# Substitutions in a minibinder against an ACT domain-containing protein

The target was an ACT domain-containing protein from Geodermatophilaceae.

Target sequence: MFPRHGHIPNAARLHITVTDVDGVQRVLTLLAGRRHAFTRFEAEEAGAGRWALRLDLITDPERLALLATRLHRLPSVLDVDTHWGAALSATA

Starting binder sequence: EVEEEIEENGGSIIIRFEYNAEIRVKLGEKSEEERERIILEKFEEEMKKFITHILPVLNEALKSGKKFKKLTVRVPLTVEEEEEEQ

The predicted pose of the binder on its target:
């Protein structure tokens, strides 16, 4: 069962790979500028200068899609993997 | 309300933030959709302020010349519906 009428923001999880630590700053700056609300943000070095970012958002499908598009455009971003409603809803 | 911790372990830096986003709102007799929208808008406003705080700390760590290894940010959200109590 998934929510349809409540218009309650669903939880989304993003995994982002960036080429350097400057990418971490760029992602955070984007989140601030676009006023995205997250409950968790983790950035950890993943070897070879790369960084693995994990982001838990409270958002809606339209905003999530737009955010993913914006993230893909950032110079340091190699990959963006989105999981709508994944970890916290009935259909991960 | 922001709790920050910077750990230096040898030549490595780990930065942790915990920001308890306590949102106090008067929701009254609003629909669930309106209540959620109000809460989310307040949370987004607080998040912008919080991220603006994080960025200088991260930049300082990068300028230190030490190996920055990890940033962890947790933002537990607490919503208190108010009618003048507390």
């Amino acid at each position: 069962m998934f929510p349809r009428h409540g218009h309650i923001p669903n939880a989304a999880r993003l995994h982002i790979t960036v080429t350097d630590v400057d990418g971490v700053q760029r992602v955070l700056t984007l989140l601030a500028g676009r006023r995205h609300a997250f409950t968790r943000f983790e950035a950890e070095e993943a070897g070879a200068g790369r960084w693995a970012l994990r982001l838990d958002l409270i958002t809606d499908p339209e905003r999530l899609a737009l955010l993913a598009t914006r993230l893909h455009r950032l110079p340091s971003v190699l990959d963006v993997d989105t999981h709508w409603g994944a970890a916290l809803s009935a259909t991960a | 309300e922001v709790e920050e911790e910077i750990e230096e372990n040898g030549g490595s830096i780990i930065i942790r933030f915990e920001y308890n986003a306590e949102i106090r709102v008067k929701l009254g007799e609003k629909s669930e959709e309106e209540r959620e929208r109000i809460i989310l808008e307040k949370f987004e406003e607080e998040m912008k302020k919080f991220i603006t705080h994080i960025l200088p700390v991260l930049n300082e760590a990068l300028k230190s010349g030490k190996k920055f290894k990890k940033l962890t940010v947790r933002v537990p959200l607490t919503v208190e519906e108010e009618e003048e109590e507390q």

Every structure and outcome here came from computer prediction, and none was measured in an experiment.

## Step 1: L58E/K70E

With L58E/K70E, the modelled interface deteriorated sharply from that of the starting design. Binder L58, in helix 1, had rested against target Q25, while binder K70, in strand 4, had lain alongside target E44. The variant could not be placed reliably on the target, so its new contacts were unknown.

Either substitution could have been responsible. Glutamate at 58 put a charge where a hydrophobic side chain had been, and glutamate at 70 may have been repelled by the acidic target E44. The starting design remained the running best.

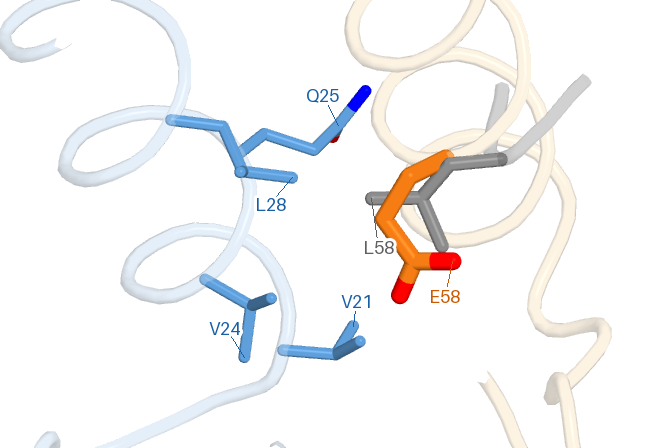
L58E near target V21, V24, Q25 and L28, with the variant laid onto the earlier pose and the old side chain in gray, the new one in orange and target residues in blue. Each close-up shows one of several predicted models, with close polar atoms joined by dashes; the text follows the consensus of the predictions, so the two can differ.

## Step 2: E36L/L58R

E36L/L58R caused a large deterioration in the modelled interface. Both positions were in binder helix 1, where E36 had touched target P9 and L58 had touched target Q25. No dependable binding geometry emerged for the variant.

Opposite charges had now been tried at 58 with similar results, which could mean that this position preferred an uncharged side chain. Each had come with another substitution, however, so that was only a suspicion. The pair was dropped.

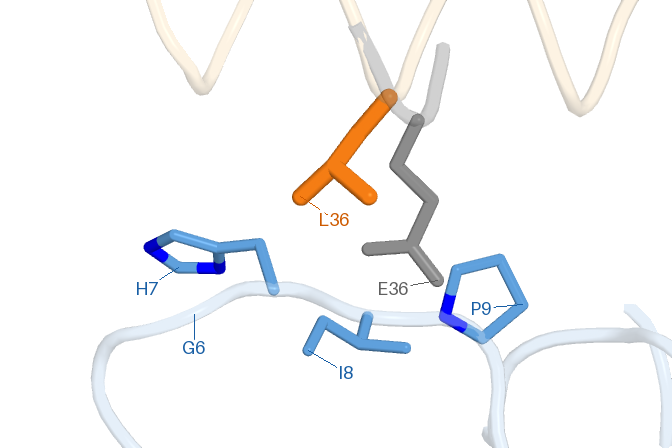
E36L near target G6, H7, I8 and P9, with the variant superimposed on the earlier pose.

## Step 3: F43L

F43L alone made the modelled interface deteriorate severely. From helix 1, the ring of binder F43 had covered a patch formed by target A37, F38, T39 and I58. With leucine there, the binder's placement became too uncertain to read contacts from.

Leucine is also hydrophobic, but it is smaller and lacks a flat aromatic face. The patch therefore seemed to need the size or shape of phenylalanine, and F43 stayed.

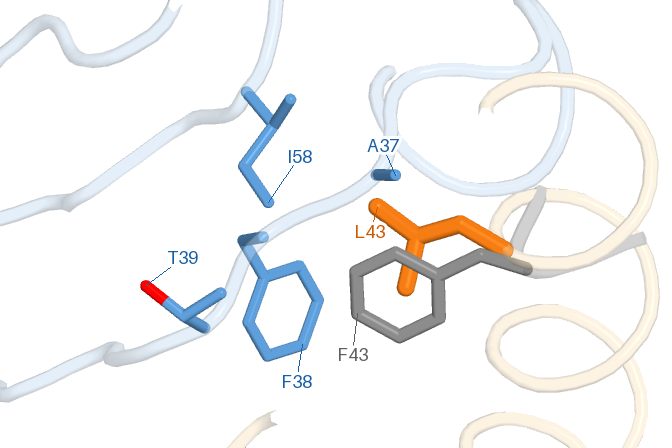
F43L beside target A37, F38, T39 and I58.

## Step 4: F68W

The modelled interface deteriorated with F68W. Binder F68, in the loop before strand 4, had nestled against target V21 and W51, and tryptophan reached the same residues. The losses appeared along binder helix 1, where I51 parted from target L28 and L58 from target Q25.

A plausible reading was that the larger ring could be accommodated only by shifting the helix against the target. The substitution was not kept.

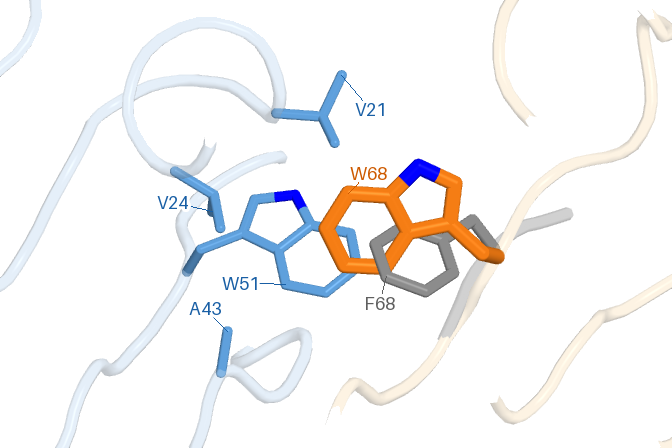
F68W with target V21, V24, A43 and W51.

## Step 5: K48I/L71Q

After K48I/L71Q, the modelled interface deteriorated drastically. Binder K48, in helix 1, had only grazed target A32 and R35. Binder L71 had been more involved: its side chain lay against target F41, and its backbone hydrogen-bonded to that of target A43, helping to pair strand 4 with the target's strand.

The variant had no trustworthy docked arrangement. Placing a polar glutamine against an aromatic ring seemed the likelier cause, although neither substitution was tested alone. Both were discarded.

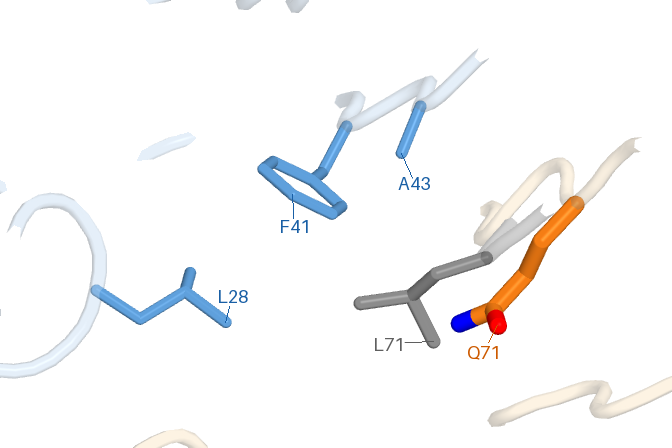
L71Q near target L28, F41 and A43.

## Step 6: E81F

E81F improved the modelled interface. Position 81 lay in binder strand 5, and neither glutamate nor phenylalanine made a persistent contact with the target. The substitution removed a negative charge from a very acidic tail and added a residue that suits strands, but the contacts did not explain the gain. This variant became the running best.

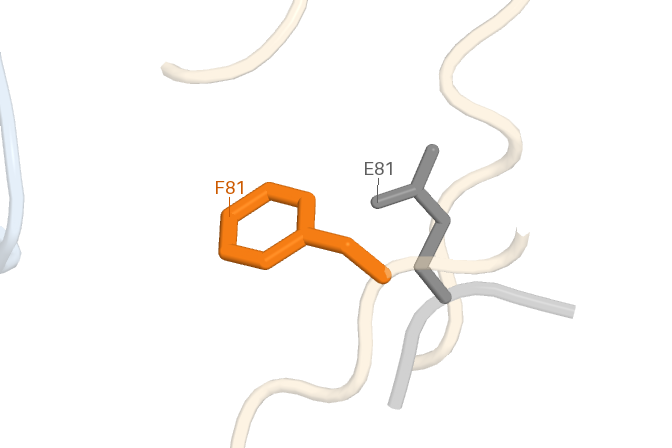
E81F, with the old binder laid onto the new pose and no target residue near enough to draw.

## Step 7: K48D/F68W

Adding K48D/F68W to the running best made the modelled interface deteriorate. Locally, the changes looked attractive. Binder K48 had been close to the similarly charged target R35, and aspartate formed a salt bridge with it. Binder W68 reached target V24 as well as V21 and W51. Elsewhere, binder N59 gained a hydrogen bond to target Q25, and binder F81 touched target G6.

Against that, binder I51 lost target L31, and binder L58 again lost target Q25. The resemblance to step 4 suggested that tryptophan was unsettling the helix and that the new contacts could not compensate. The separate effect of K48D remained unknown, and the pair was set aside.

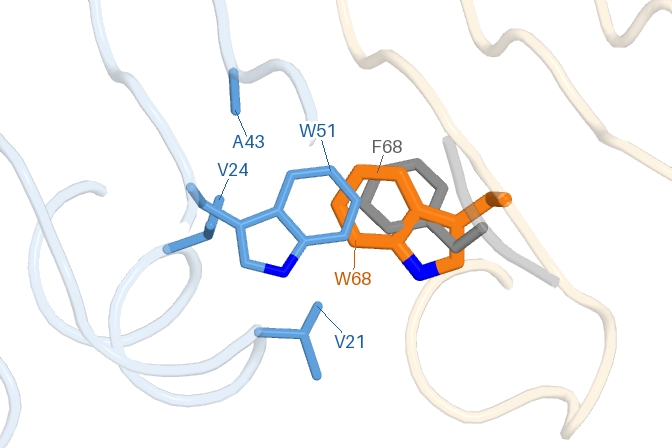
F68W among target V21, V24, A43 and W51.

## Step 8: E33T

E33T left the modelled interface essentially unchanged. This position, early in binder helix 1, had no lasting contact with the target as either glutamate or threonine, so there was probably little to gain or lose. The running best kept E33.

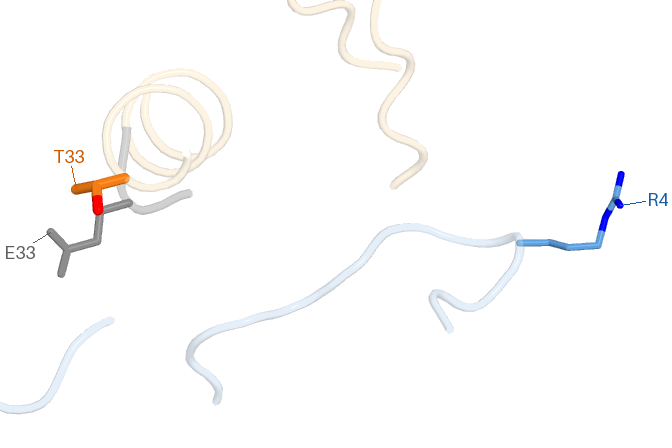
E33T shown with target R4.

## Step 9: V75I

With V75I, the modelled interface deteriorated. Binder V75, just past strand 4, had fitted against target F38 and T39 and shared a backbone hydrogen bond with T39. Isoleucine preserved all of this, but binder M47 lost contact with target A37, and binder V73 with target F38.

Isoleucine is only one carbon larger than valine. In a snug site, that may have been enough to nudge neighbouring side chains off the target. Valine was retained.

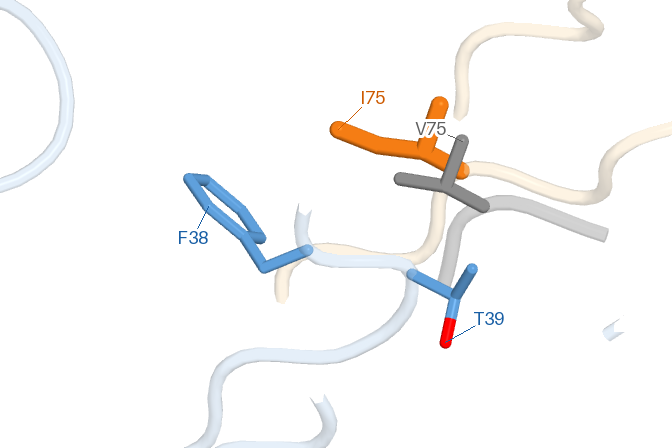
V75I next to target F38 and T39.

## Step 10: F43V

F43V brought a steep deterioration of the modelled interface. In the running best, binder F43 spanned target A37, T39 and I58, whereas valine reached only A37.

This agreed with step 3, since both smaller aliphatic side chains had done much worse than the ring. Valine is also less comfortable in a helix, but leucine suits helices well, so lost coverage of the target was the better shared explanation. F43 stayed in place.

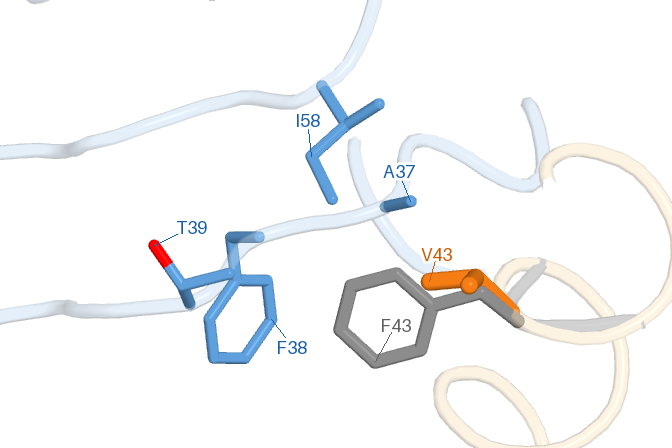
F43V facing target A37, F38, T39 and I58.

## Step 11: E44Q/T72I

The modelled interface improved with E44Q/T72I. In helix 1, binder Q44 still leaned on target R35 but gave up the salt bridge that glutamate had made with target R63. In strand 4, binder I72 lay against target E42, as threonine had. Nearby, binder K70 gained a salt bridge with target E44.

Isoleucine favors strands and offers more nonpolar surface to the stem of a glutamate, so it may have steadied the strand pairing. The gain could not be assigned to either substitution, though the R63 salt bridge was evidently dispensable in this combination. Both were carried into the running best.

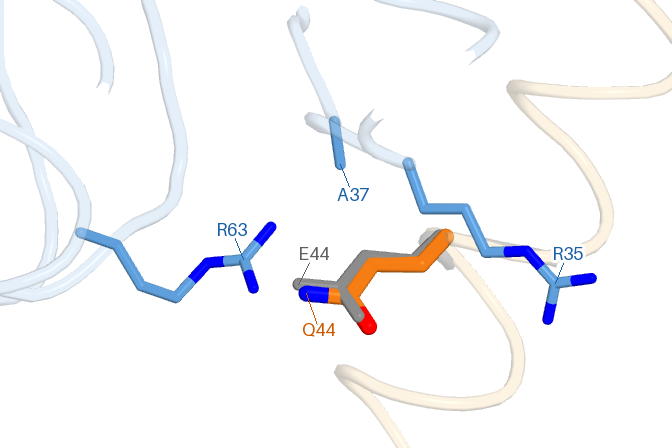
E44Q near target R35, A37 and R63.

## Step 12: I39A/F68L

I39A/F68L produced an improvement in the modelled interface. Binder I39, in helix 1, had touched target F2, and alanine maintained that contact. In the loop, binder L68 stayed against target W51 but no longer reached V21.

Both side chains shrank, and no new contact accounted for the gain. Alanine favors helices, and less bulk at 68 would fit the poorer results with tryptophan, but these were inferences from a paired change. The variant took over as the running best.

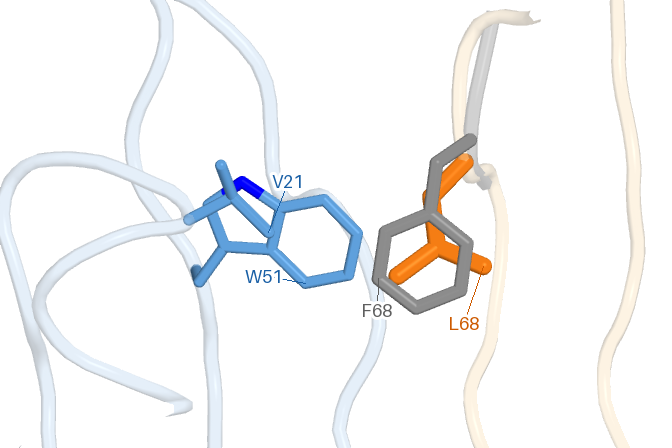
F68L beside target V21 and W51.

## Step 13: L77Q

L77Q made the modelled interface deteriorate. Binder L77, in strand 5, had sat against F2 near the target's N-terminus. Glutamine lost that contact and merely brushed target I58. Its polar amide was probably a poorer partner than leucine for the aromatic ring, and L77 was kept.

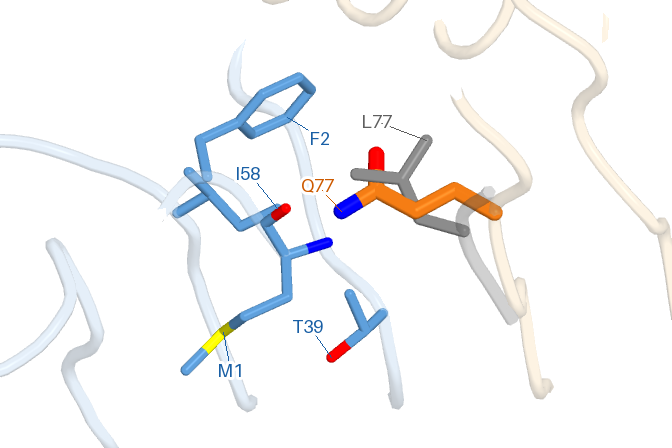
L77Q with target M1, F2, T39 and I58.

## Step 14: E46V/R74T

Under E46V/R74T, the modelled interface deteriorated. Binder position 46, in helix 1, had no consistent target contact before or after. Binder R74, in strand 4, had formed a salt bridge with target E42 while lying against the similarly charged target R40. Threonine replaced those interactions with a hydrogen bond to R40.

The lost salt bridge could have mattered, but so could putting a beta-branched valine into a helix. This step could not separate the two, and neither substitution was adopted.

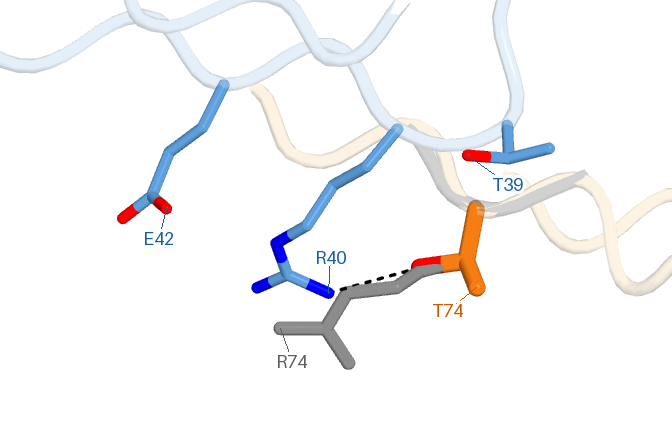
R74T opposite target T39, R40 and E42.

## Step 15: E80I

The modelled interface held about level with E80I. Binder position 80, in strand 5, made no regular contact with the target in either form. Although the change resembled E81F next door, it brought no similar benefit, so exchanging acidic tail residues for hydrophobic ones did not appear to be a general recipe. E80 remained.

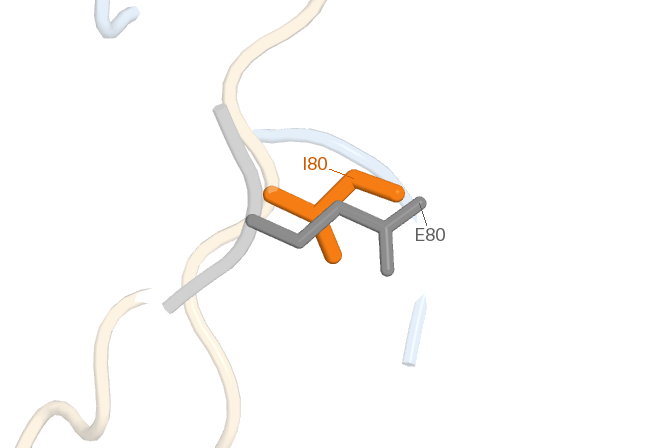
E80I, with no target residue close enough to be shown.

## Step 16: K69Y

K69Y made no real difference to the modelled interface. Binder K69, in the loop leading into strand 4, had been held by a backbone hydrogen bond to target E45. Tyrosine preserved that bond and also lay against target E44 and hydrogen-bonded to it.

The extra interactions may have been too exposed to solvent to add much, leaving the backbone as the main contribution at this position. The running best kept lysine.

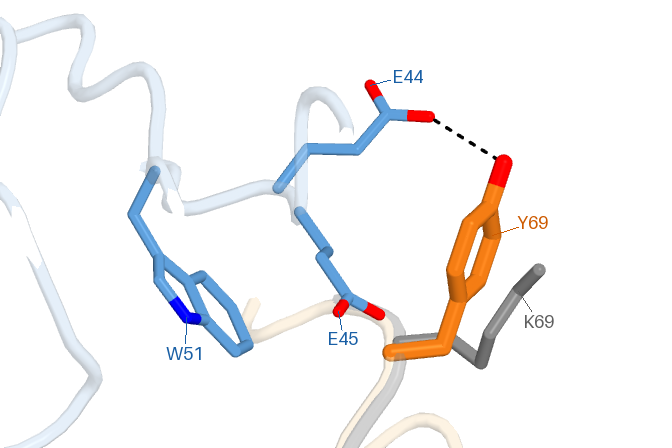
K69Y near target E44, E45 and W51.

## Step 17: N20D/K70S

Following N20D/K70S, the modelled interface stayed much the same. Binder position 20, in a loop, had no stable target contact with either residue. In strand 4, binder S70 still touched target E44, as lysine had.

A positive charge at 70 therefore seemed unnecessary, although this did not show that a negative one, as in step 1, would be tolerated. The pair was not carried forward.

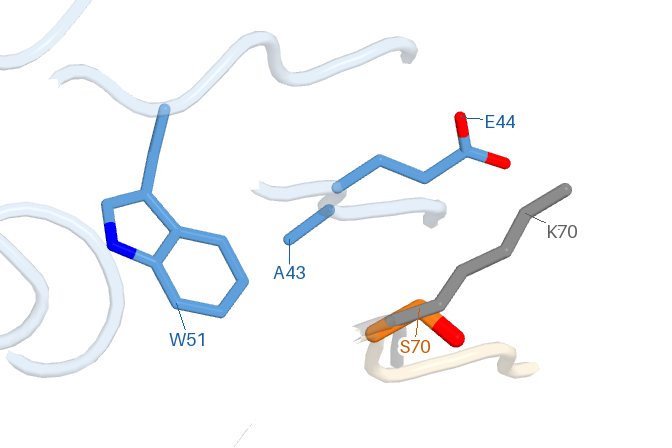
K70S alongside target A43, E44 and W51.

## Step 18: K48A/R74T

K48A/R74T left the modelled interface roughly where it was. In helix 1, binder A48 removed the positive charge near target R35 and fitted against both A32 and R35. Binder T74 again hydrogen-bonded to target R40 and gave up the salt bridge with target E42. Elsewhere, binder E36 came into contact with target R4, and binder L55 with target Q25.

Because R74T was tolerated here, E46V may have caused the decline in step 14. Alternatively, R74T carried a cost both times and K48A offset it. The running best was unchanged.

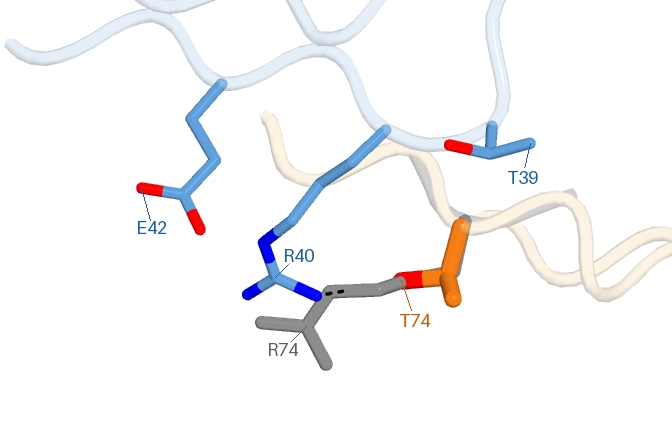
R74T with target T39, R40 and E42.

## The best design

The best design overall came from step 12 and carried I39A/E44Q/F68L/T72I/E81F. Its modelled interface was greatly improved over the start, and its placement on the target was predicted with confidence.

Final binder sequence: EVEEEIEENGGSIIIRFEYNAEIRVKLGEKSEEERERIALEKFQEEMKKFITHILPVLNEALKSGKKLKKLIVRVPLTVEFEEEEQ

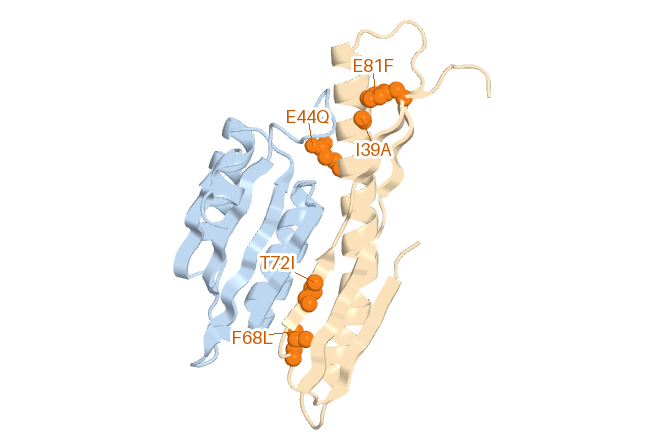
The whole final complex, with the target in pale blue, the binder in pale orange and the side chains that differ from the start as orange spheres.

## What this target wants from a binder

The predictions favored a helix and a strand working together. On the binder helix, the best-supported requirement was phenylalanine at 43, over target A37 and I58. Hydrophobic M47, I51, L55 and L62 continued the interface across target F38, A32, L31, L28 and V21. Along the strand and its flanking loops, binder residues 69, 71, 73 and 75 made backbone hydrogen bonds to target E45, A43, F41 and T39, with nonpolar L71, V73 and V75 covering target F41 and F38.

Fit appeared to matter more than bulk. The predictions preferred valine to isoleucine at binder 75, leucine to glutamine at 77 against target F2, and phenylalanine or leucine to tryptophan at 68 against target W51. Binder A39, Q44, L68 and I72 were favored only as parts of pairs, and F81 for reasons the contacts did not reveal.

The changes to avoid, by these predictions, were shrinking binder 43, enlarging 68 or 75, and making 77 polar. Charge at 58 and a polar residue at 71 were also suspect, on evidence from paired substitutions. Extra salt bridges and side-chain hydrogen bonds did not reliably improve the modelled interface, so preserving the hydrophobic fit and strand pairing looked like the higher priority.